An arginine stood out from one helix of the target, an aminotransferase class I/classII domain-containing protein, at the edge of a patch of nonpolar side chains. An 81-residue helical minibinder lay across this patch and reached over the neighbouring strands and loops.

Target sequence: MLRENLQTLDAWVQGEPLISYVKPQAGTTALLKYDLPIGSRDFCIRLLQRYGVMFTPGEALDVEGYLRIGFANNPEVLKSGLPRVSQFLRELAAELK

Starting binder: ISPARRRELLNQLMDTAIPLQKKLDRADARINKKYDKLAAKAGPGEREAIEDKRDEALIAAYNQFQADVRNDPAFQELRRN

All structures, and every verdict on whether a substitution helped, hurt or left binding alone, were computed rather than measured. Each mutant was made from the baseline, the best design up to that point, and compared with it. Substituted positions always belong to the binder.

## Mutant 1: position 18

The first substitution was I to F at position 18, in helix 1, where isoleucine rested against target A60. The mutant ranked worse and was set aside. Phenylalanine touched both A60 and L61 of the target, so lost contacts did not explain the result; the rigid ring may have fitted less comfortably.

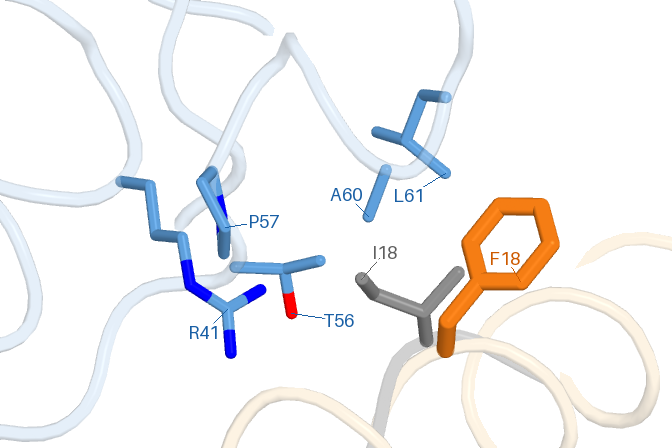
I to F at position 18 near target A60 and L61, with the old side chain gray, the new one orange and target residues blue. These views use one predicted model apiece and draw its polar contacts as dashes; the description keeps to bonds found in a majority of the models.

## Mutant 2: position 28

D to E at position 28 lengthened a helix 1 acid that touched target T28 and hydrogen-bonded to its backbone and side chain. This was predicted to strengthen binding and became the baseline. Glutamate kept those bonds and also packed against target G27, although binder L58 lost touch with T28. The extra methylene probably let the carboxylate reach the loop more easily.

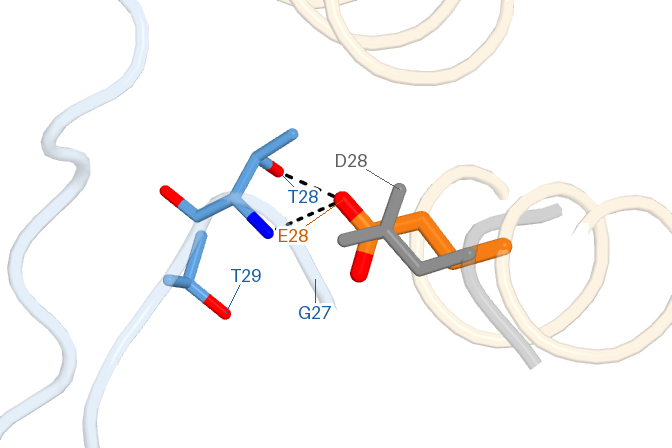
D to E at position 28, beside target G27, T28 and T29.

## Mutant 3: position 25

In helix 1, D to W at position 25 replaced an aspartate that formed a salt bridge with target R68. Predicted binding weakened, and D25 stayed. Tryptophan only grazed the arginine, suggesting that its bulk offered little in exchange for the charge pair.

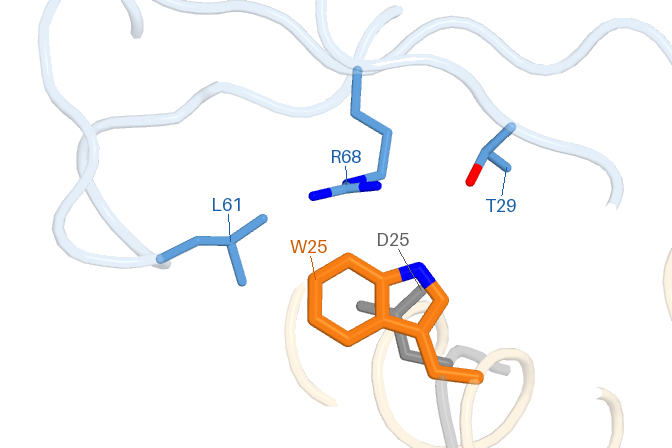
D to W at position 25, with target T29, L61 and R68.

## Mutant 4: positions 1 and 17

This mutant combined I to M at position 1, a loop residue without lasting target contact, and A to M at position 17, a helix 1 residue that brushed target M54 and T56. It ranked better, and both substitutions were carried forward.

Binder M1 remained unengaged, while M17 packed against target M54 and T56. Nearby, binder M14 gained contact with target R41, and binder L13 lost target M54. Filling space at position 17 was a plausible cause, though the two substitutions were not separated.

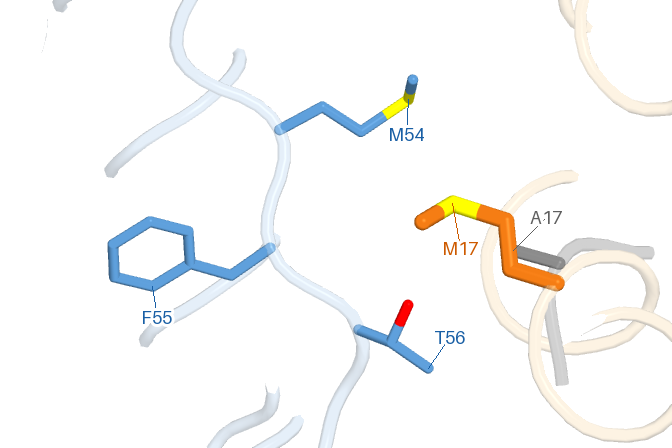
A to M at position 17, facing target M54, F55 and T56.

## Mutant 5: position 28

E to L at position 28 exchanged the glutamate that lay against target G27 and hydrogen-bonded to T28 for a nonpolar residue. The substitution was predicted to impair binding, so E28 was retained. Leucine hardly reached T28, and its side chain could not form hydrogen bonds. This loop appeared to prefer a polar partner.

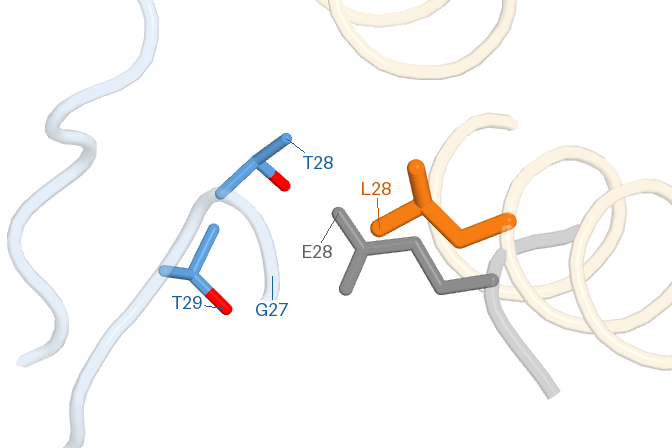
E to L at position 28, alongside target G27, T28 and T29.

## Mutant 6: position 17

M to S at position 17 shortened the side chain covering target M54 and T56. It ranked below the baseline, which kept M17. Serine made only glancing contact with M54, while binder M14 and Q21 lost their packing on target I45 and R68, respectively. This supported the idea that a long nonpolar side chain was useful here.

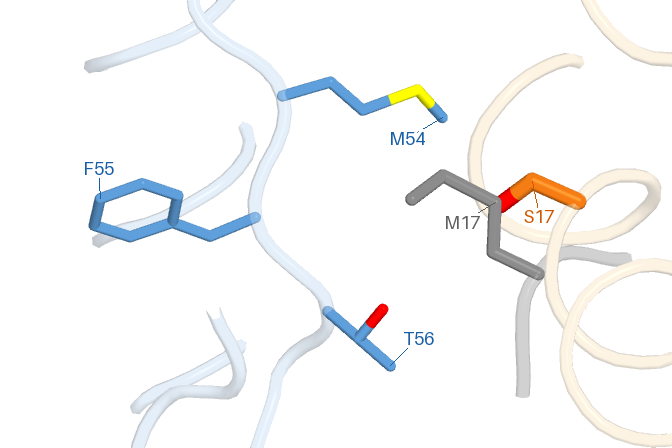
M to S at position 17, with target M54, F55 and T56.

## Mutant 7: position 11

N to R at position 11 replaced a helix 1 asparagine that hydrogen-bonded to target R41, including through a backbone bond. The mutant ranked far worse and was dropped. The new arginine scarcely touched R41, and the bonds were gone. Bringing two positive charges together probably added to the cost.

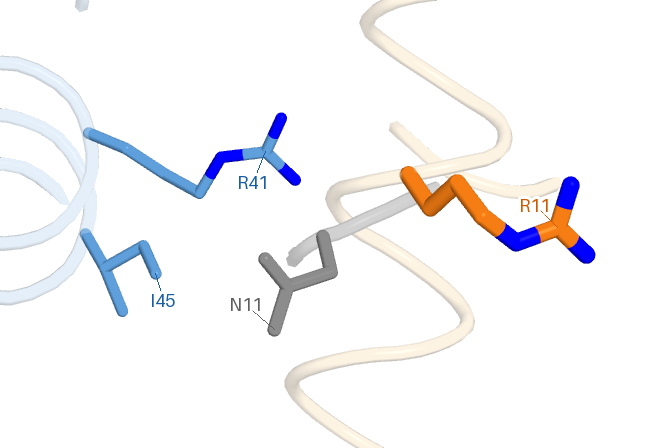
N to R at position 11, near target R41 and I45.

## Mutant 8: position 62

In helix 2, Y to F at position 62 removed the hydroxyl from a ring nestled against target T28, G70 and A72. Predicted binding was essentially unchanged, and the baseline kept Y62. Phenylalanine held the same contacts and added target N73, implying that the hydroxyl contributed little.

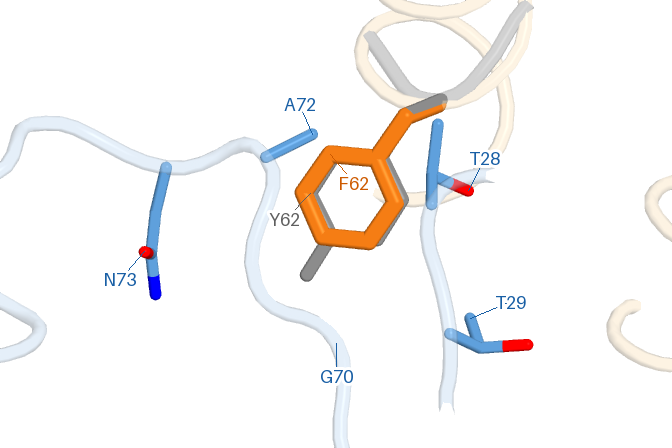
Y to F at position 62, among target T28, G70, A72 and N73.

## Mutant 9: positions 10 and 11

L to S at position 10 came with N to H at position 11. In helix 1, the leucine had packed against target I45, L48 and Q49, and the asparagine had bonded to target R41. Together the substitutions were predicted to weaken binding, and neither was kept.

Histidine preserved the R41 bonds and touched I45, while serine retained I45 and L48 but lost Q49. Reduced nonpolar bulk at position 10 may have been responsible, but this pair alone could not establish that.

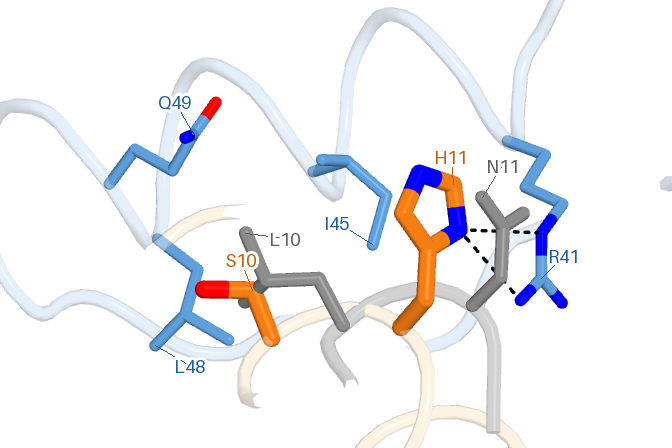
L to S at position 10 and N to H at position 11, with target R41, I45, L48 and Q49.

## Mutant 10: position 15

D to Y at position 15 put an aromatic ring in place of the helix 1 acid salt-bridged to target R41. Predicted binding fell sharply, so D15 remained. Tyrosine found no stable partner, and the backbone hydrogen bond between binder N11 and R41 also vanished. The aspartate may have helped hold that arginine in position.

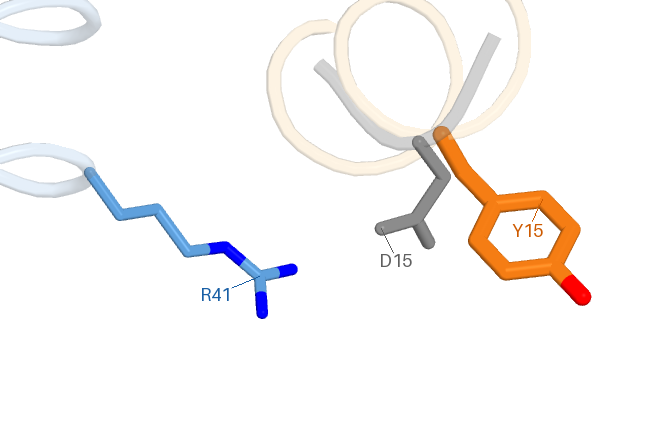
D to Y at position 15, beside target R41.

## Mutant 11: position 19

P to A at position 19 changed a helix 1 residue with no persistent target contact. The mutant ranked better and became the baseline. Alanine made no steady contact either; elsewhere, binder L13 regained target M54, and binder Q21 lost its hydrogen bond to target T56. These shifts gave no clear explanation. Proline disrupts helical hydrogen bonding, so alanine may have steadied the helix.

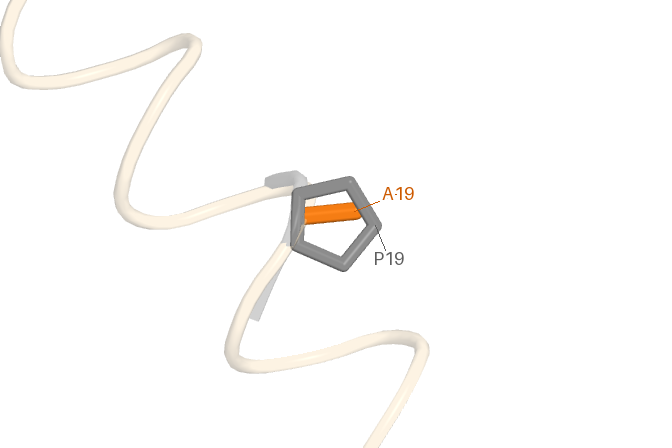
P to A at position 19, with no target residue close enough to be drawn.

## Mutant 12: position 7

Early in helix 1, R to M at position 7 replaced an arginine paired with target D42. The ranking barely moved, and R7 stayed. Methionine packed against target I45 instead, perhaps making up for the lost salt bridge.

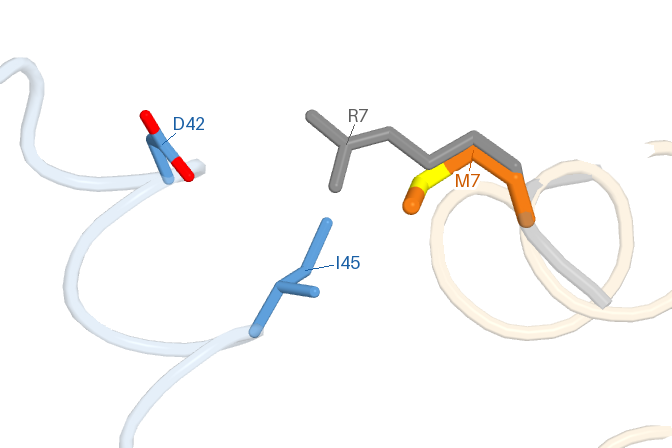
R to M at position 7, near target D42 and I45.

## Mutant 13: position 52

D to E at position 52 extended a helix 2 acid that formed a salt bridge with target R3. This mutant ranked about level with the baseline and was not adopted. Glutamate had no lasting target contact. The bridge seemed dispensable, possibly because binder E48 and D55 also paired with R3.

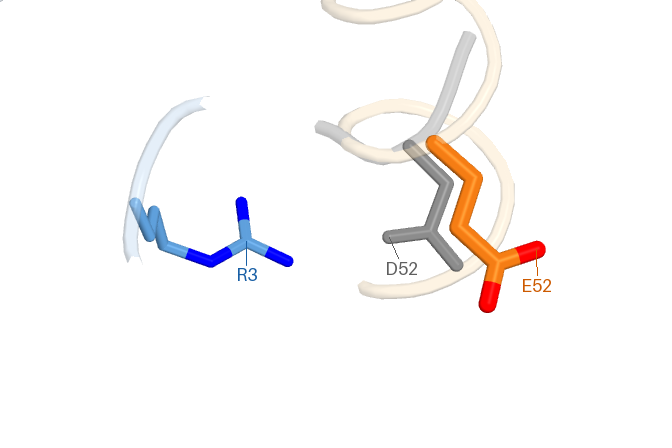
D to E at position 52, with target R3.

## Mutant 14: position 62

Y to T at position 62 put a small branched residue where the ring had contacted target T28, T29, G70, A72 and N73. It was predicted to impair binding greatly, and Y62 was kept. Threonine reached only A72, and binder E28 lost both its packing on target G27 and its bond to the T28 backbone. The ring probably filled this recess and supported the neighbouring contacts.

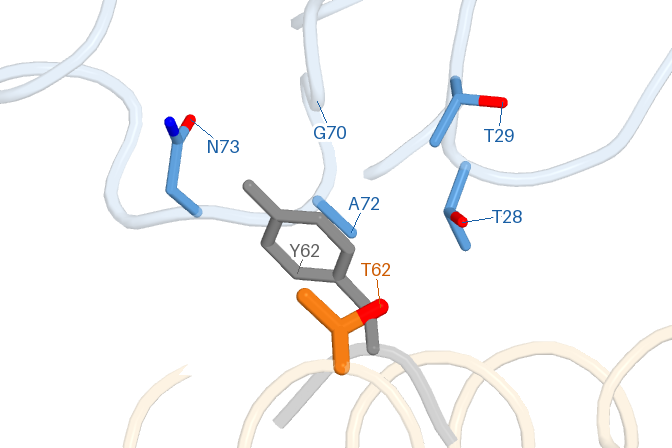
Y to T at position 62, among target T28, T29, G70, A72 and N73.

## Mutant 15: positions 15 and 62

D to E at position 15 lengthened the acid paired with target R41, while Y to L at position 62 replaced the ring lying between target T28 and A72. The combination ranked far worse and was discarded. The binder could not be placed reliably on the target, so no new contacts could be read and neither substitution could be singled out.

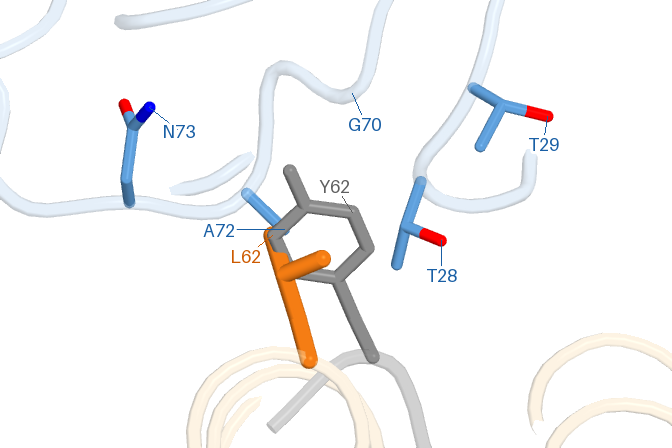
Y to L at position 62, with target T28, T29, G70, A72 and N73.

## Mutant 16: positions 6 and 11

R to E at position 6 reversed a helix 1 charge that only skimmed target Q49, and N to H at position 11 again replaced the asparagine bonded to target R41. Predicted binding held about steady, leaving the baseline as it was.

Glutamate likewise just brushed Q49, while histidine kept the hydrogen bonds and packed against target R41 and I45. Histidine thus appeared tolerated, which pointed to the serine at position 10 as the likelier liability in mutant 9.

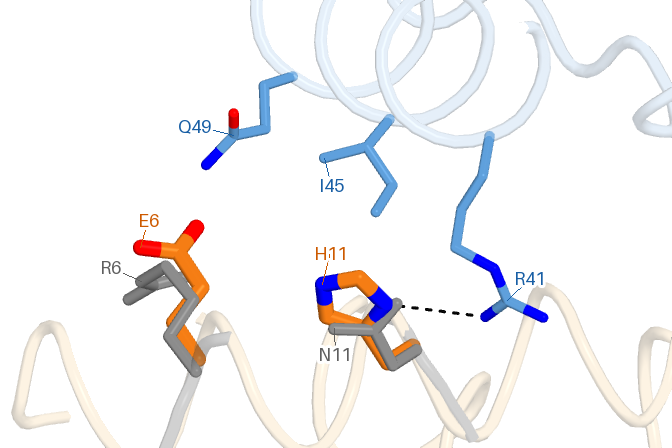
R to E at position 6 and N to H at position 11, near target R41, I45 and Q49.

## Mutant 17: positions 15 and 55

D to S at position 15 altered the acid bridging to target R41. It was paired with D to W at position 55, in helix 2, where aspartate touched target L2 and formed a salt bridge with target R3. The mutant ranked worse and was not kept.

Serine still hydrogen-bonded to R41 and tryptophan still touched L2, but both salt bridges disappeared. Binder D52 also lost R3, and binder L58 lost target L2 and G27. Poorer charge pairing was a likely cause, though each position's share was unresolved.

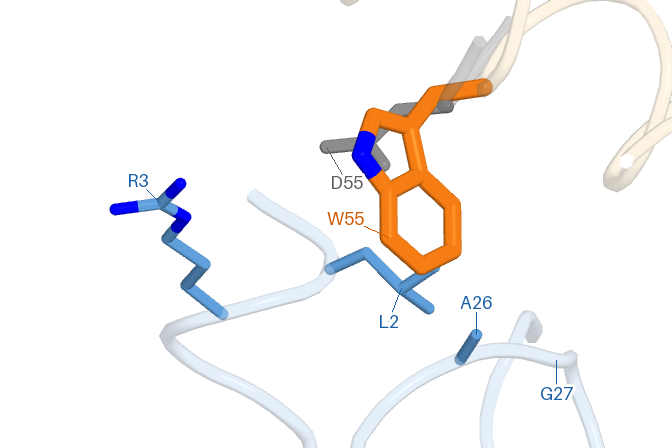
D to W at position 55, beside target L2, R3, A26 and G27.

## The resulting design

The best design was mutant 11, which ranked far better than the start. It carried I to M at position 1, A to M at position 17, P to A at position 19 and D to E at position 28.

Final binder: MSPARRRELLNQLMDTMIALQKKLDRAEARINKKYDKLAAKAGPGEREAIEDKRDEALIAAYNQFQADVRNDPAFQELRRN

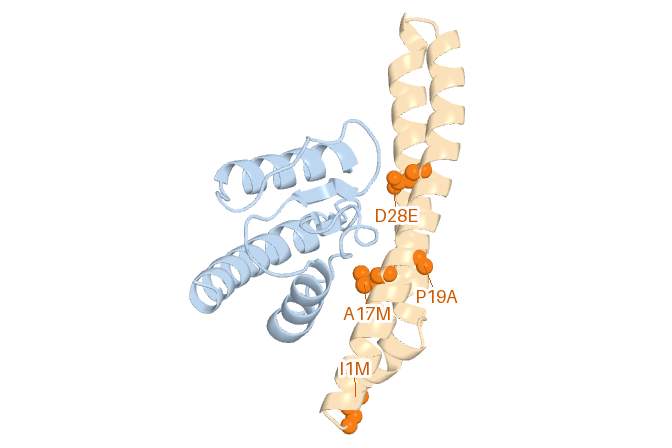
The whole final complex, with the target pale blue, the binder pale orange and the side chains that differ from the start as orange spheres.

Against this target, the predictions favored polar partners for exposed arginines. Target R41 was best served by aspartate at binder position 15 and a hydrogen-bonding residue at 11, either asparagine or apparently histidine, and target R68 by aspartate at 25. At position 28, glutamate suited the target's G27 and T28 loop better than aspartate or leucine.

For packing, they favored an aromatic ring at 62, methionine at 17 against target M54 and T56, and probably leucine at 10. Alanine was preferred to proline at 19, while the salt bridges at 7 and 52 could each be given up. The predictions argued against arginine at 11, bulky aromatics at 15, 18 or 25, and small side chains at 17 or 62.